Editing a nanobody against a helix-turn-helix domain

The starting design is a nanobody whose three binding loops, CDR1 to CDR3, and part of its framework sit against a helix-turn-helix domain from Myroides odoratus. All structures and outcomes here are computed predictions, and none comes from an experiment.

Starting nanobody: QVQLVESGGGSVQAGGSLRLSCAASGVTFSDSTVGWFRQAPGKQREFVAAITSALDDIYYADSVKGRFTITRDNAKNTMYLQMDSLKPEDTAVYYCNARYVDEDDYLHSYWGQGTQVTVSS

Target: MSIAYEINDRFAESVDHLIKTKKVQSREELSRELGIEPNTLADFISRRTNVGIDVVLKLCDSFGISIEYQLQGKGKMFLDKR

Folding the sequences together gives this model.
């Protein structure tokens, strides 16, 4: 069992959803927002490398995504809108 | 209601090929992230391949890259996994997966029942 695989799964799901709903226009834009290279982002999505907690927290902070959802898979993907 | 039905599994010699299919009802694959996962005996379920819903980007696990090809036929609401140059290490139950985020921001993840792939030396 790999908790890191489950976190990468939810991270990848959120990346896809952010692009689908136009919160970002591309993977390149998302990479810039997260402060990572596009190839690093692709590695997380393909589960080649484990996404680190710093990147997960940046994703959650930047887009209002629940940390409980990302780390534990519980609740809604997004926090209540404010 | 959502149903995912895999087919195309079986036994094959190393170096051979198989093509898996996943037909869906109750969910539109073009609106979902769709993919394949596999589980070998005594191991955790692992990612194989996916087509994202947003840009139709395709991702593969390193262990299958260059040997497996995921495709989707929107007209048939069906996704495929072409598996070439099969190795004994590819022996597993293969699962079709579709993911959908609803209007309340809950993720729904749907799984097929799995199809066995066995690769003999």

Numbering runs sequentially along each chain, without an antibody scheme. Residues belong to the binder unless identified as the target's.

CDR1 and CDR2 meet the target helix bearing Asp16, Ile19 and Lys20, and CDR2 also reaches target Arg27 and Ile45. CDR3 stretches from target Asp9 and Glu13 to the target's loop from Gly75 to Phe78. The framework touches target Met1 and the stretch from Ser46 to Arg48. Each trial is compared with the working design, the best so far.

Trial 1 makes D31G and T33N in CDR1. The backbone of Asp31 hydrogen-bonds to target Lys20, and Thr33 bonds to target Asp16. The variant scores above the start and becomes the working design. Gly31 keeps the backbone bond, Asn33 bonds to target Glu13 instead, and Val101 gains contact with target Met77. Asparagine's longer reach may suit this acidic patch, though either edit could be responsible.

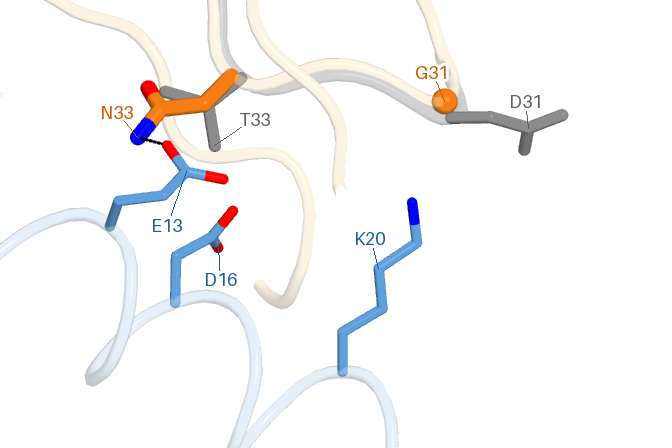
T33N and D31G near target Glu13, Asp16 and Lys20, with old side chains gray, new ones orange and target residues blue. Each close-up shows one of several predicted models, with close polar atoms joined by dashes; a bond that most other predictions lack is treated as absent in the text.

Trial 2 combines Y59I in CDR2 with D104Y in CDR3. Tyr59 currently hydrogen-bonds to target Arg27 and rests on target Ala42 and Ile45, while Asp104 only grazes target Lys76. The pair scores above the working design, and both edits are kept. Ile59 lies against target Ile45 and Ser46, Tyr104 remains peripheral, and Thr52 gains packing and a hydrogen bond with target Asp16. Compact nonpolar packing may outweigh the lost bond to the arginine, but the credit cannot be divided.

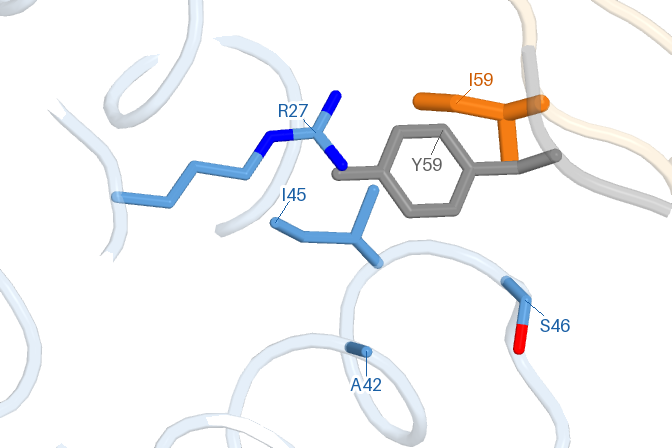
Y59I beside target Arg27, Ala42, Ile45 and Ser46.

Trial 3 tries G31D and D105G. Gly31 has its backbone bond to target Lys20, while Asp105 bonds backbone to backbone with target Met77 and leans on target Phe78. The result falls far below the working design. Both backbone bonds survive, but the Phe78 contact and Thr52's bond to target Asp16 disappear. Glycine may loosen CDR3, and the restored aspartate may also cost something.

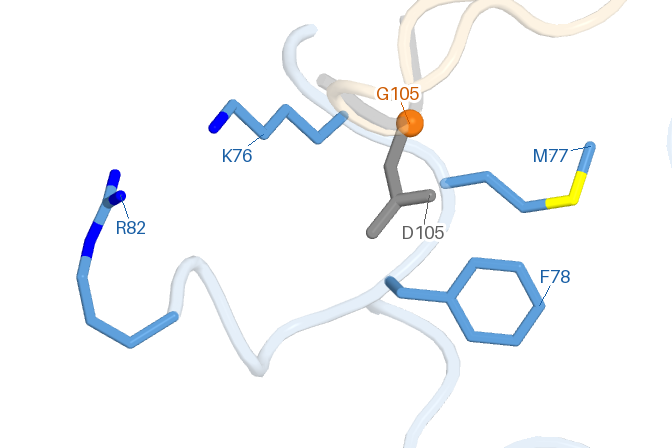
D105G with target Lys76, Met77, Phe78 and Arg82.

Trial 4 makes I58T, at a CDR2 position with no lasting target contact. It scores above the working design and is carried forward. Thr58 also stays clear of the target, and Thr52 loses its contacts with target Asp16. The contacts do not explain the gain.

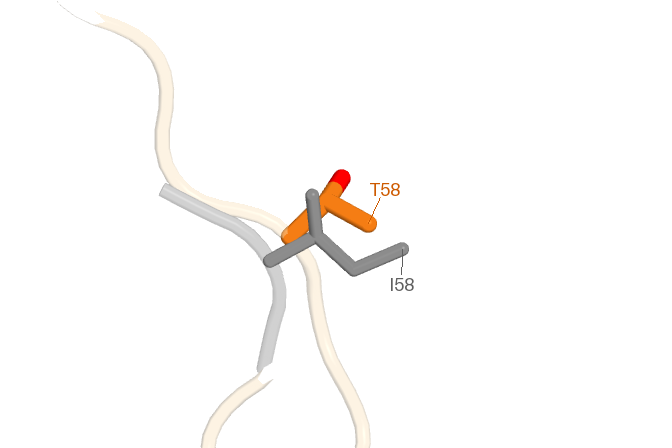
I58T, with no target residue near enough to draw.

Trial 5 pairs G31E with L55V. Gly31 bonds to target Lys20, and Leu55 in CDR2 nestles against target Ile19. This variant scores far below the working design. Glu31 retains the backbone bond, but Val55 hardly reaches the isoleucine. Asn33 and Thr52 gain contacts with target Asp16, while framework Phe47 leaves target Ser46. Valine may be too short, although the glutamate could share the blame.

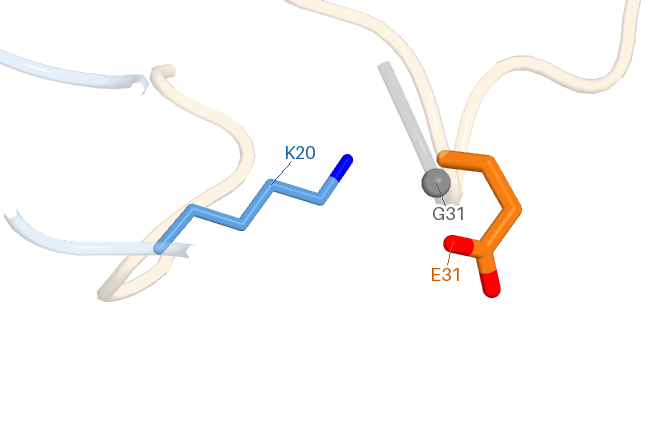
G31E next to target Lys20.

Trial 6 introduces V34I and V101L. Val34 in CDR1 has no stable target contact, and Val101 in CDR3 touches target His17 and Met77. The variant scores about level with the working design, and neither edit is kept. Ile34 remains out of contact, while Leu101 additionally reaches target Phe78. There seems to be room for leucine, but the added contact brings no net benefit in this pair.

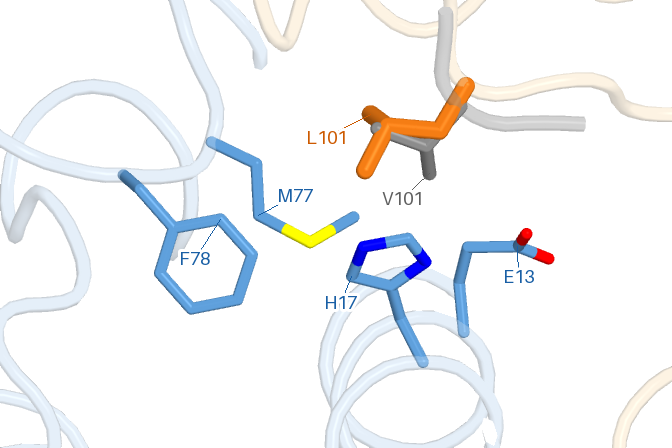
V101L among target Glu13, His17, Met77 and Phe78.

Trial 7 makes N33R and I59T, replacing the asparagine bonded to target Glu13 and the isoleucine resting on target Ile45 and Ser46. It scores far below the working design, and no reliable binding arrangement emerges. Arginine may be too bulky despite the acids nearby, or threonine may offer too little nonpolar surface.

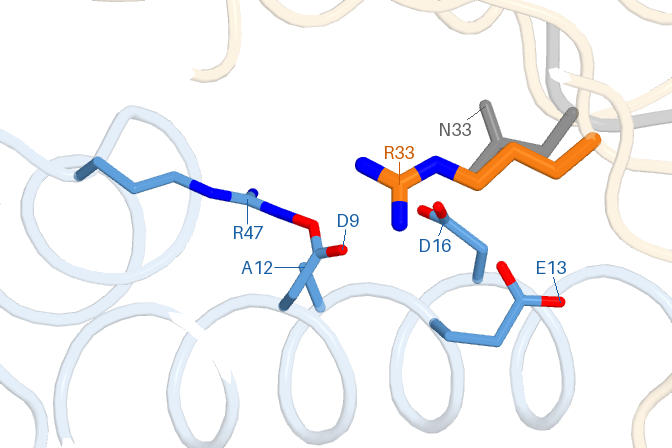
N33R with target Asp9, Ala12, Glu13, Asp16 and Arg47.

Trial 8 applies N33T alone, returning the residue bonded to target Glu13 to its starting identity. The reversal scores below the working design. Thr33 bonds to target Asp16 again. This isolates a preference for asparagine, perhaps because it engages Glu13, whereas Asp16 already has partners in CDR2.

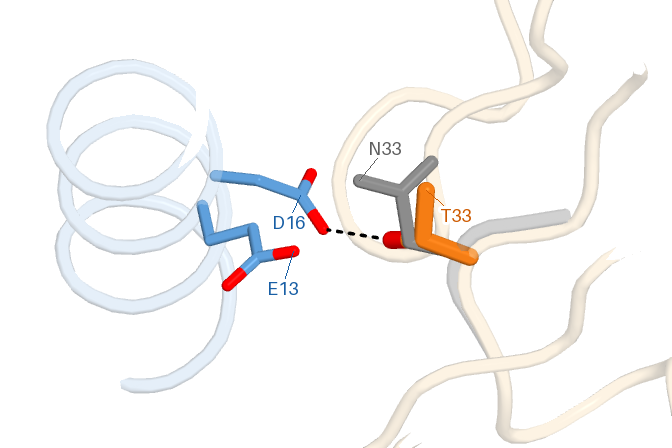
N33T beside target Glu13 and Asp16.

Trial 9 tests R99W in CDR3. Arg99 forms a salt bridge with target Asp9 and lies along target Glu13, though it also sits near the like charge of target Arg47. Tryptophan scores far below arginine, leaving the binder's placement uncertain. Losing the salt bridge and forcing a rigid ring among charged residues probably outweighs any relief from repulsion.

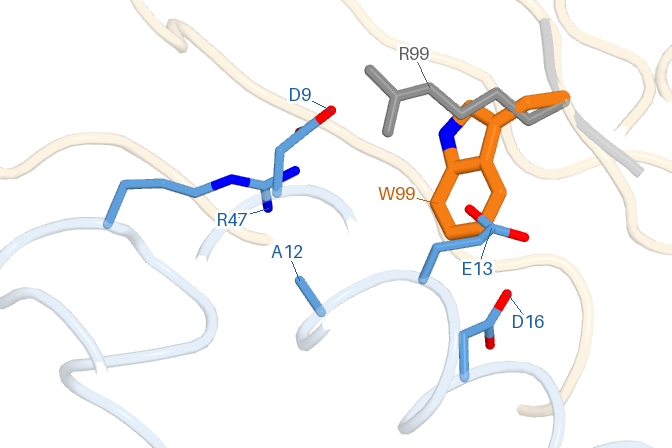
R99W, overlaid on the working design's pose, with target Asp9, Ala12, Glu13, Asp16 and Arg47.

Trial 10 makes N33H, at the residue that hydrogen-bonds to target Glu13. The score lands far below the working design's. His33 presses against Glu13 but bonds to target Asp16, and Phe47 loses a backbone bond to target Tyr5. Like threonine, histidine misses the Glu13 bond, and its ring may also shift the binder.

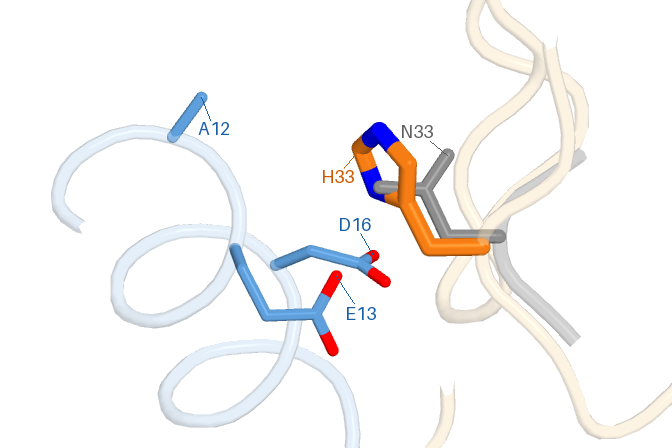
N33H near target Ala12, Glu13 and Asp16.

Trial 11 combines D56G and D105H. Asp56 in CDR2 has no persistent target contact, while Asp105 engages target Met77 and Phe78. Together they score below the working design. Gly56 stays out of contact and His105 preserves both interactions, but Phe47's bond to target Tyr5 is lost. The edited residues' contacts offer no explanation, though altered charge or loop flexibility might.

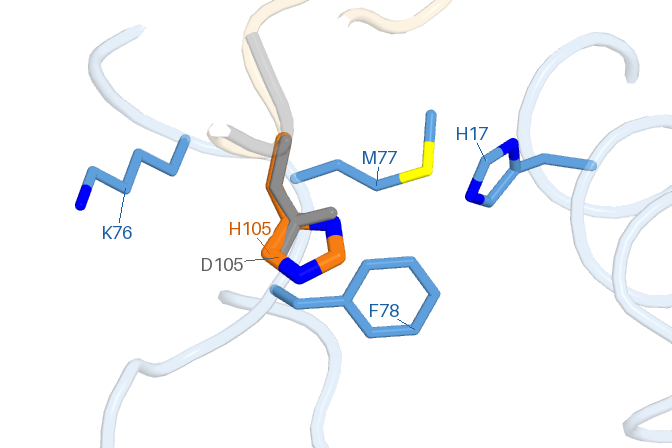
D105H with target His17, Lys76, Met77 and Phe78.

Trial 12 couples L55D with D105H. Leu55 covers target Ile19, and Asp105 meets target Met77 and Phe78. This combination scores far below the working design. His105 again keeps its contacts, but Asp55 disengages from the target. The steeper drop than in trial 11 suggests that a charged side chain poorly replaces leucine on this nonpolar spot.

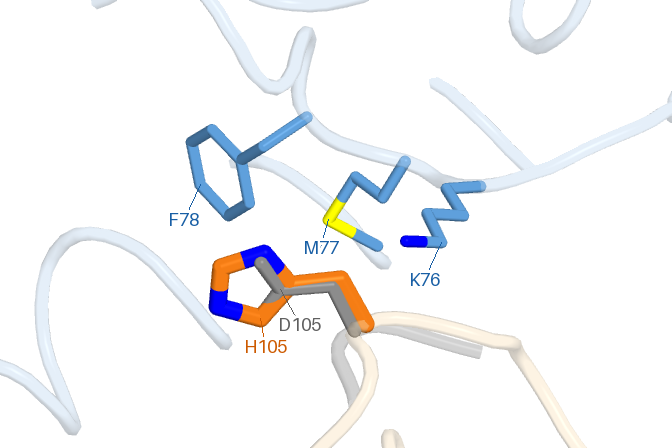
D105H beside target Lys76, Met77 and Phe78.

Trial 13 makes S53T in CDR2. Ser53 hydrogen-bonds to target Asp16 through both backbone and side chain, and fits against target Lys20. One added methyl group puts the score far below the working design's. The Asp16 bonds persist, but the Lys20 contact goes, as do framework Gln44's bond to the backbone of target Ser2 and Arg99's packing on target Glu13. A branched side chain at this snug site may tilt the whole binder.

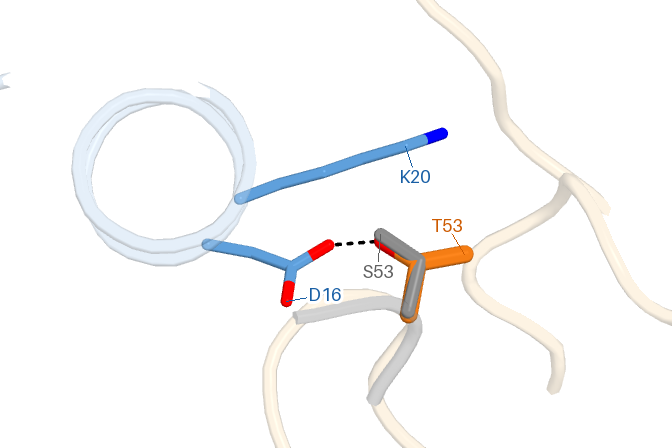
S53T next to target Asp16 and Lys20.

Trial 14 tries D57A and Y106R. Asp57 in CDR2 forms a salt bridge with target Arg27, and Tyr106 in CDR3 lies over target Gly75 and Lys76. The pair scores far below the working design, with no dependable pose. Alanine cannot make the salt bridge, and arginine would bring positive charge toward the lysine. Either could account for the drop.

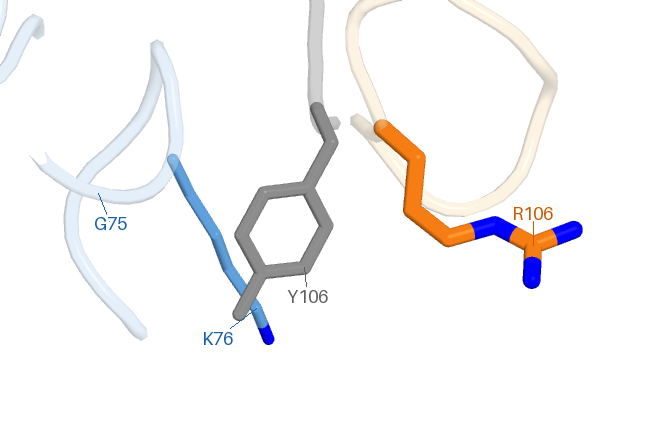
Y106R, overlaid on the working design's pose, with target Gly75 and Lys76.

Trial 15 makes T52R and L55I in CDR2. Thr52 only brushes target Asp16 and Arg27, while Leu55 sits on target Ile19. The outcome is a score far below the working design's and an unresolved placement. Arginine may crowd the loop or repel Arg27, and isoleucine's different branching may fit less well.

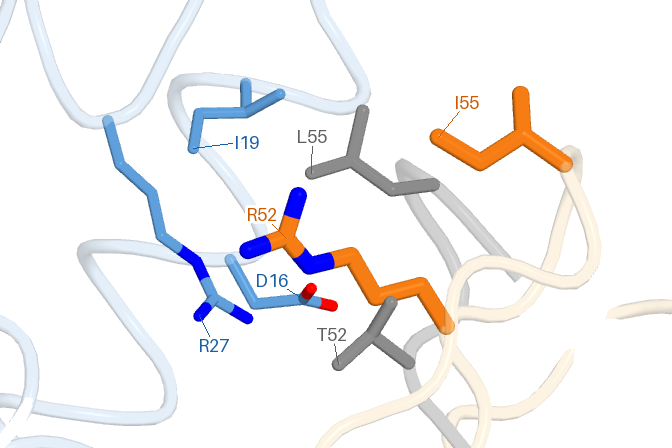
T52R and L55I near target Asp16, Ile19 and Arg27.

Trial 16 introduces D105P and Y106W, where the existing residues follow the target's loop from Gly75 to Phe78. The variant scores far below the working design and finds no convincing pose. Proline restricts the backbone and lacks an amide hydrogen, so it could disrupt the pairing with target Met77. Tryptophan might also be too large.

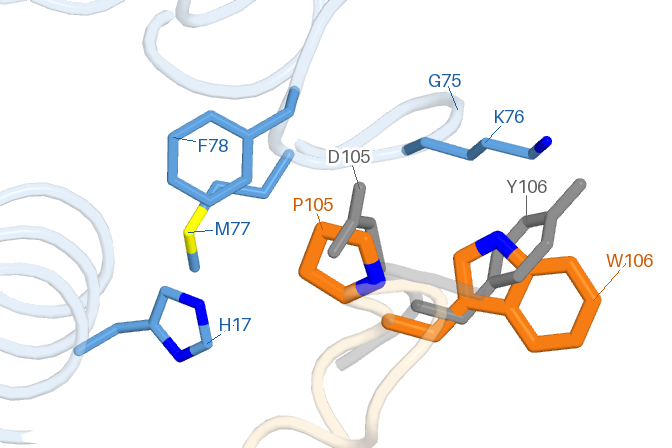
D105P and Y106W with target His17, Gly75, Lys76, Met77 and Phe78.

Trial 17 pairs D57S with L107D. Asp57 bridges to target Arg27, and Leu107 in CDR3 tucks against target Glu13 and Tyr69. These edits score far below the working design, and the model cannot place the binder with confidence. Serine gives up the charge pairing, while aspartate would trade nonpolar packing for an acid beside Glu13. Both are plausible causes.

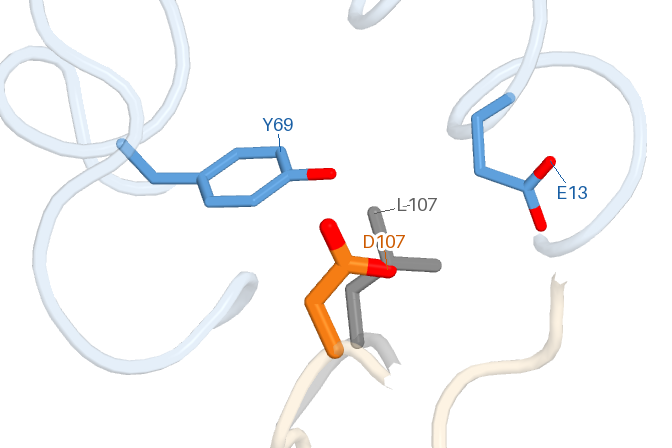
L107D, overlaid on the working design's pose, with target Glu13 and Tyr69.

Trial 18 makes G31Q and N33K, at the residues bonded to target Lys20 and Glu13 respectively. The variant scores far below the working design. Lys33 and Arg99 both form salt bridges with Glu13, but Lys33 also approaches target Arg47, and Gln31 loses the backbone bond to Lys20. Repulsion and the lost bond may outweigh the new charge pairs.

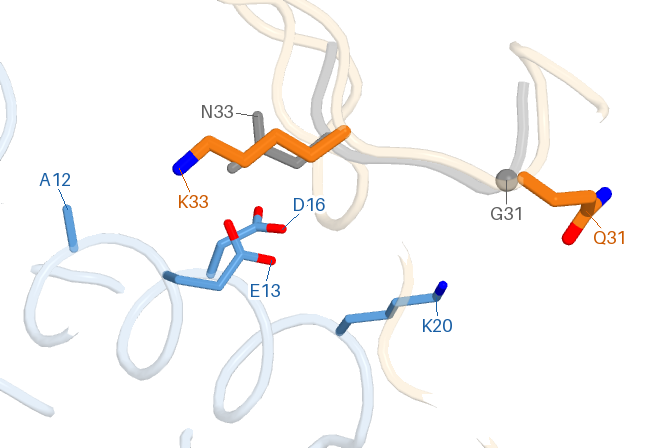
N33K and G31Q near target Ala12, Glu13, Asp16 and Lys20.

The best design overall is the one from trial 4, carrying D31G, T33N, I58T, Y59I and D104Y. It scores far above the start, and its interface is predicted with confidence.

Final nanobody: QVQLVESGGGSVQAGGSLRLSCAASGVTFSGSNVGWFRQAPGKQREFVAAITSALDDTIYADSVKGRFTITRDNAKNTMYLQMDSLKPEDTAVYYCNARYVDEYDYLHSYWGQGTQVTVSS

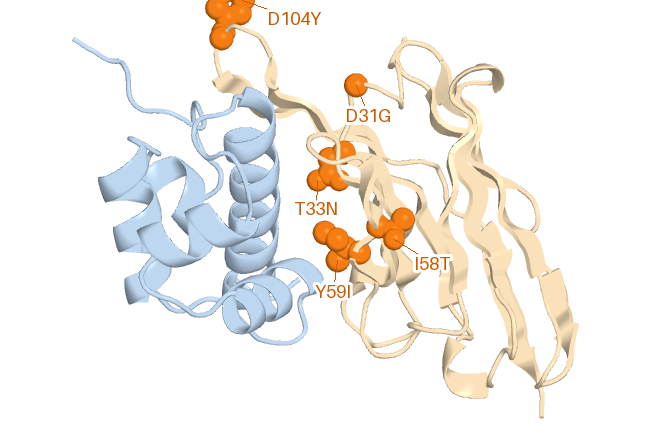
The whole final complex, with the target pale blue, the binder pale orange and side chains that differ from the start as orange spheres.

Against this target, the predictions favor closely fitted polar residues along the acidic helix. Single edits support Asn33 bonding to target Glu13, a small Ser53 at target Asp16, and a positive Arg99 at target Asp9. They also favor threonine over isoleucine at 58, for reasons the contacts leave open. Ala54 stays against target Asp16, Ile19 and Lys20, and framework Gln44, Arg45, Phe47 and Asp62 extend the interface, although none of these is tested.

Paired edits give less certain support to glycine at 31, an acid at 57 facing target Arg27, and nonpolar side chains at 55, 59 and 107, against target Ile19, Ile45 and Tyr69 respectively. Asp105 and Tyr106 appear best left along the target's loop, while position 101 seems to accept valine or leucine. The predictions argue against bulk at 33, 53 and probably 52, against tryptophan at 99, and against acids in place of the packing leucines. Even a new salt bridge is no promise of stronger predicted binding when a like charge lies close by.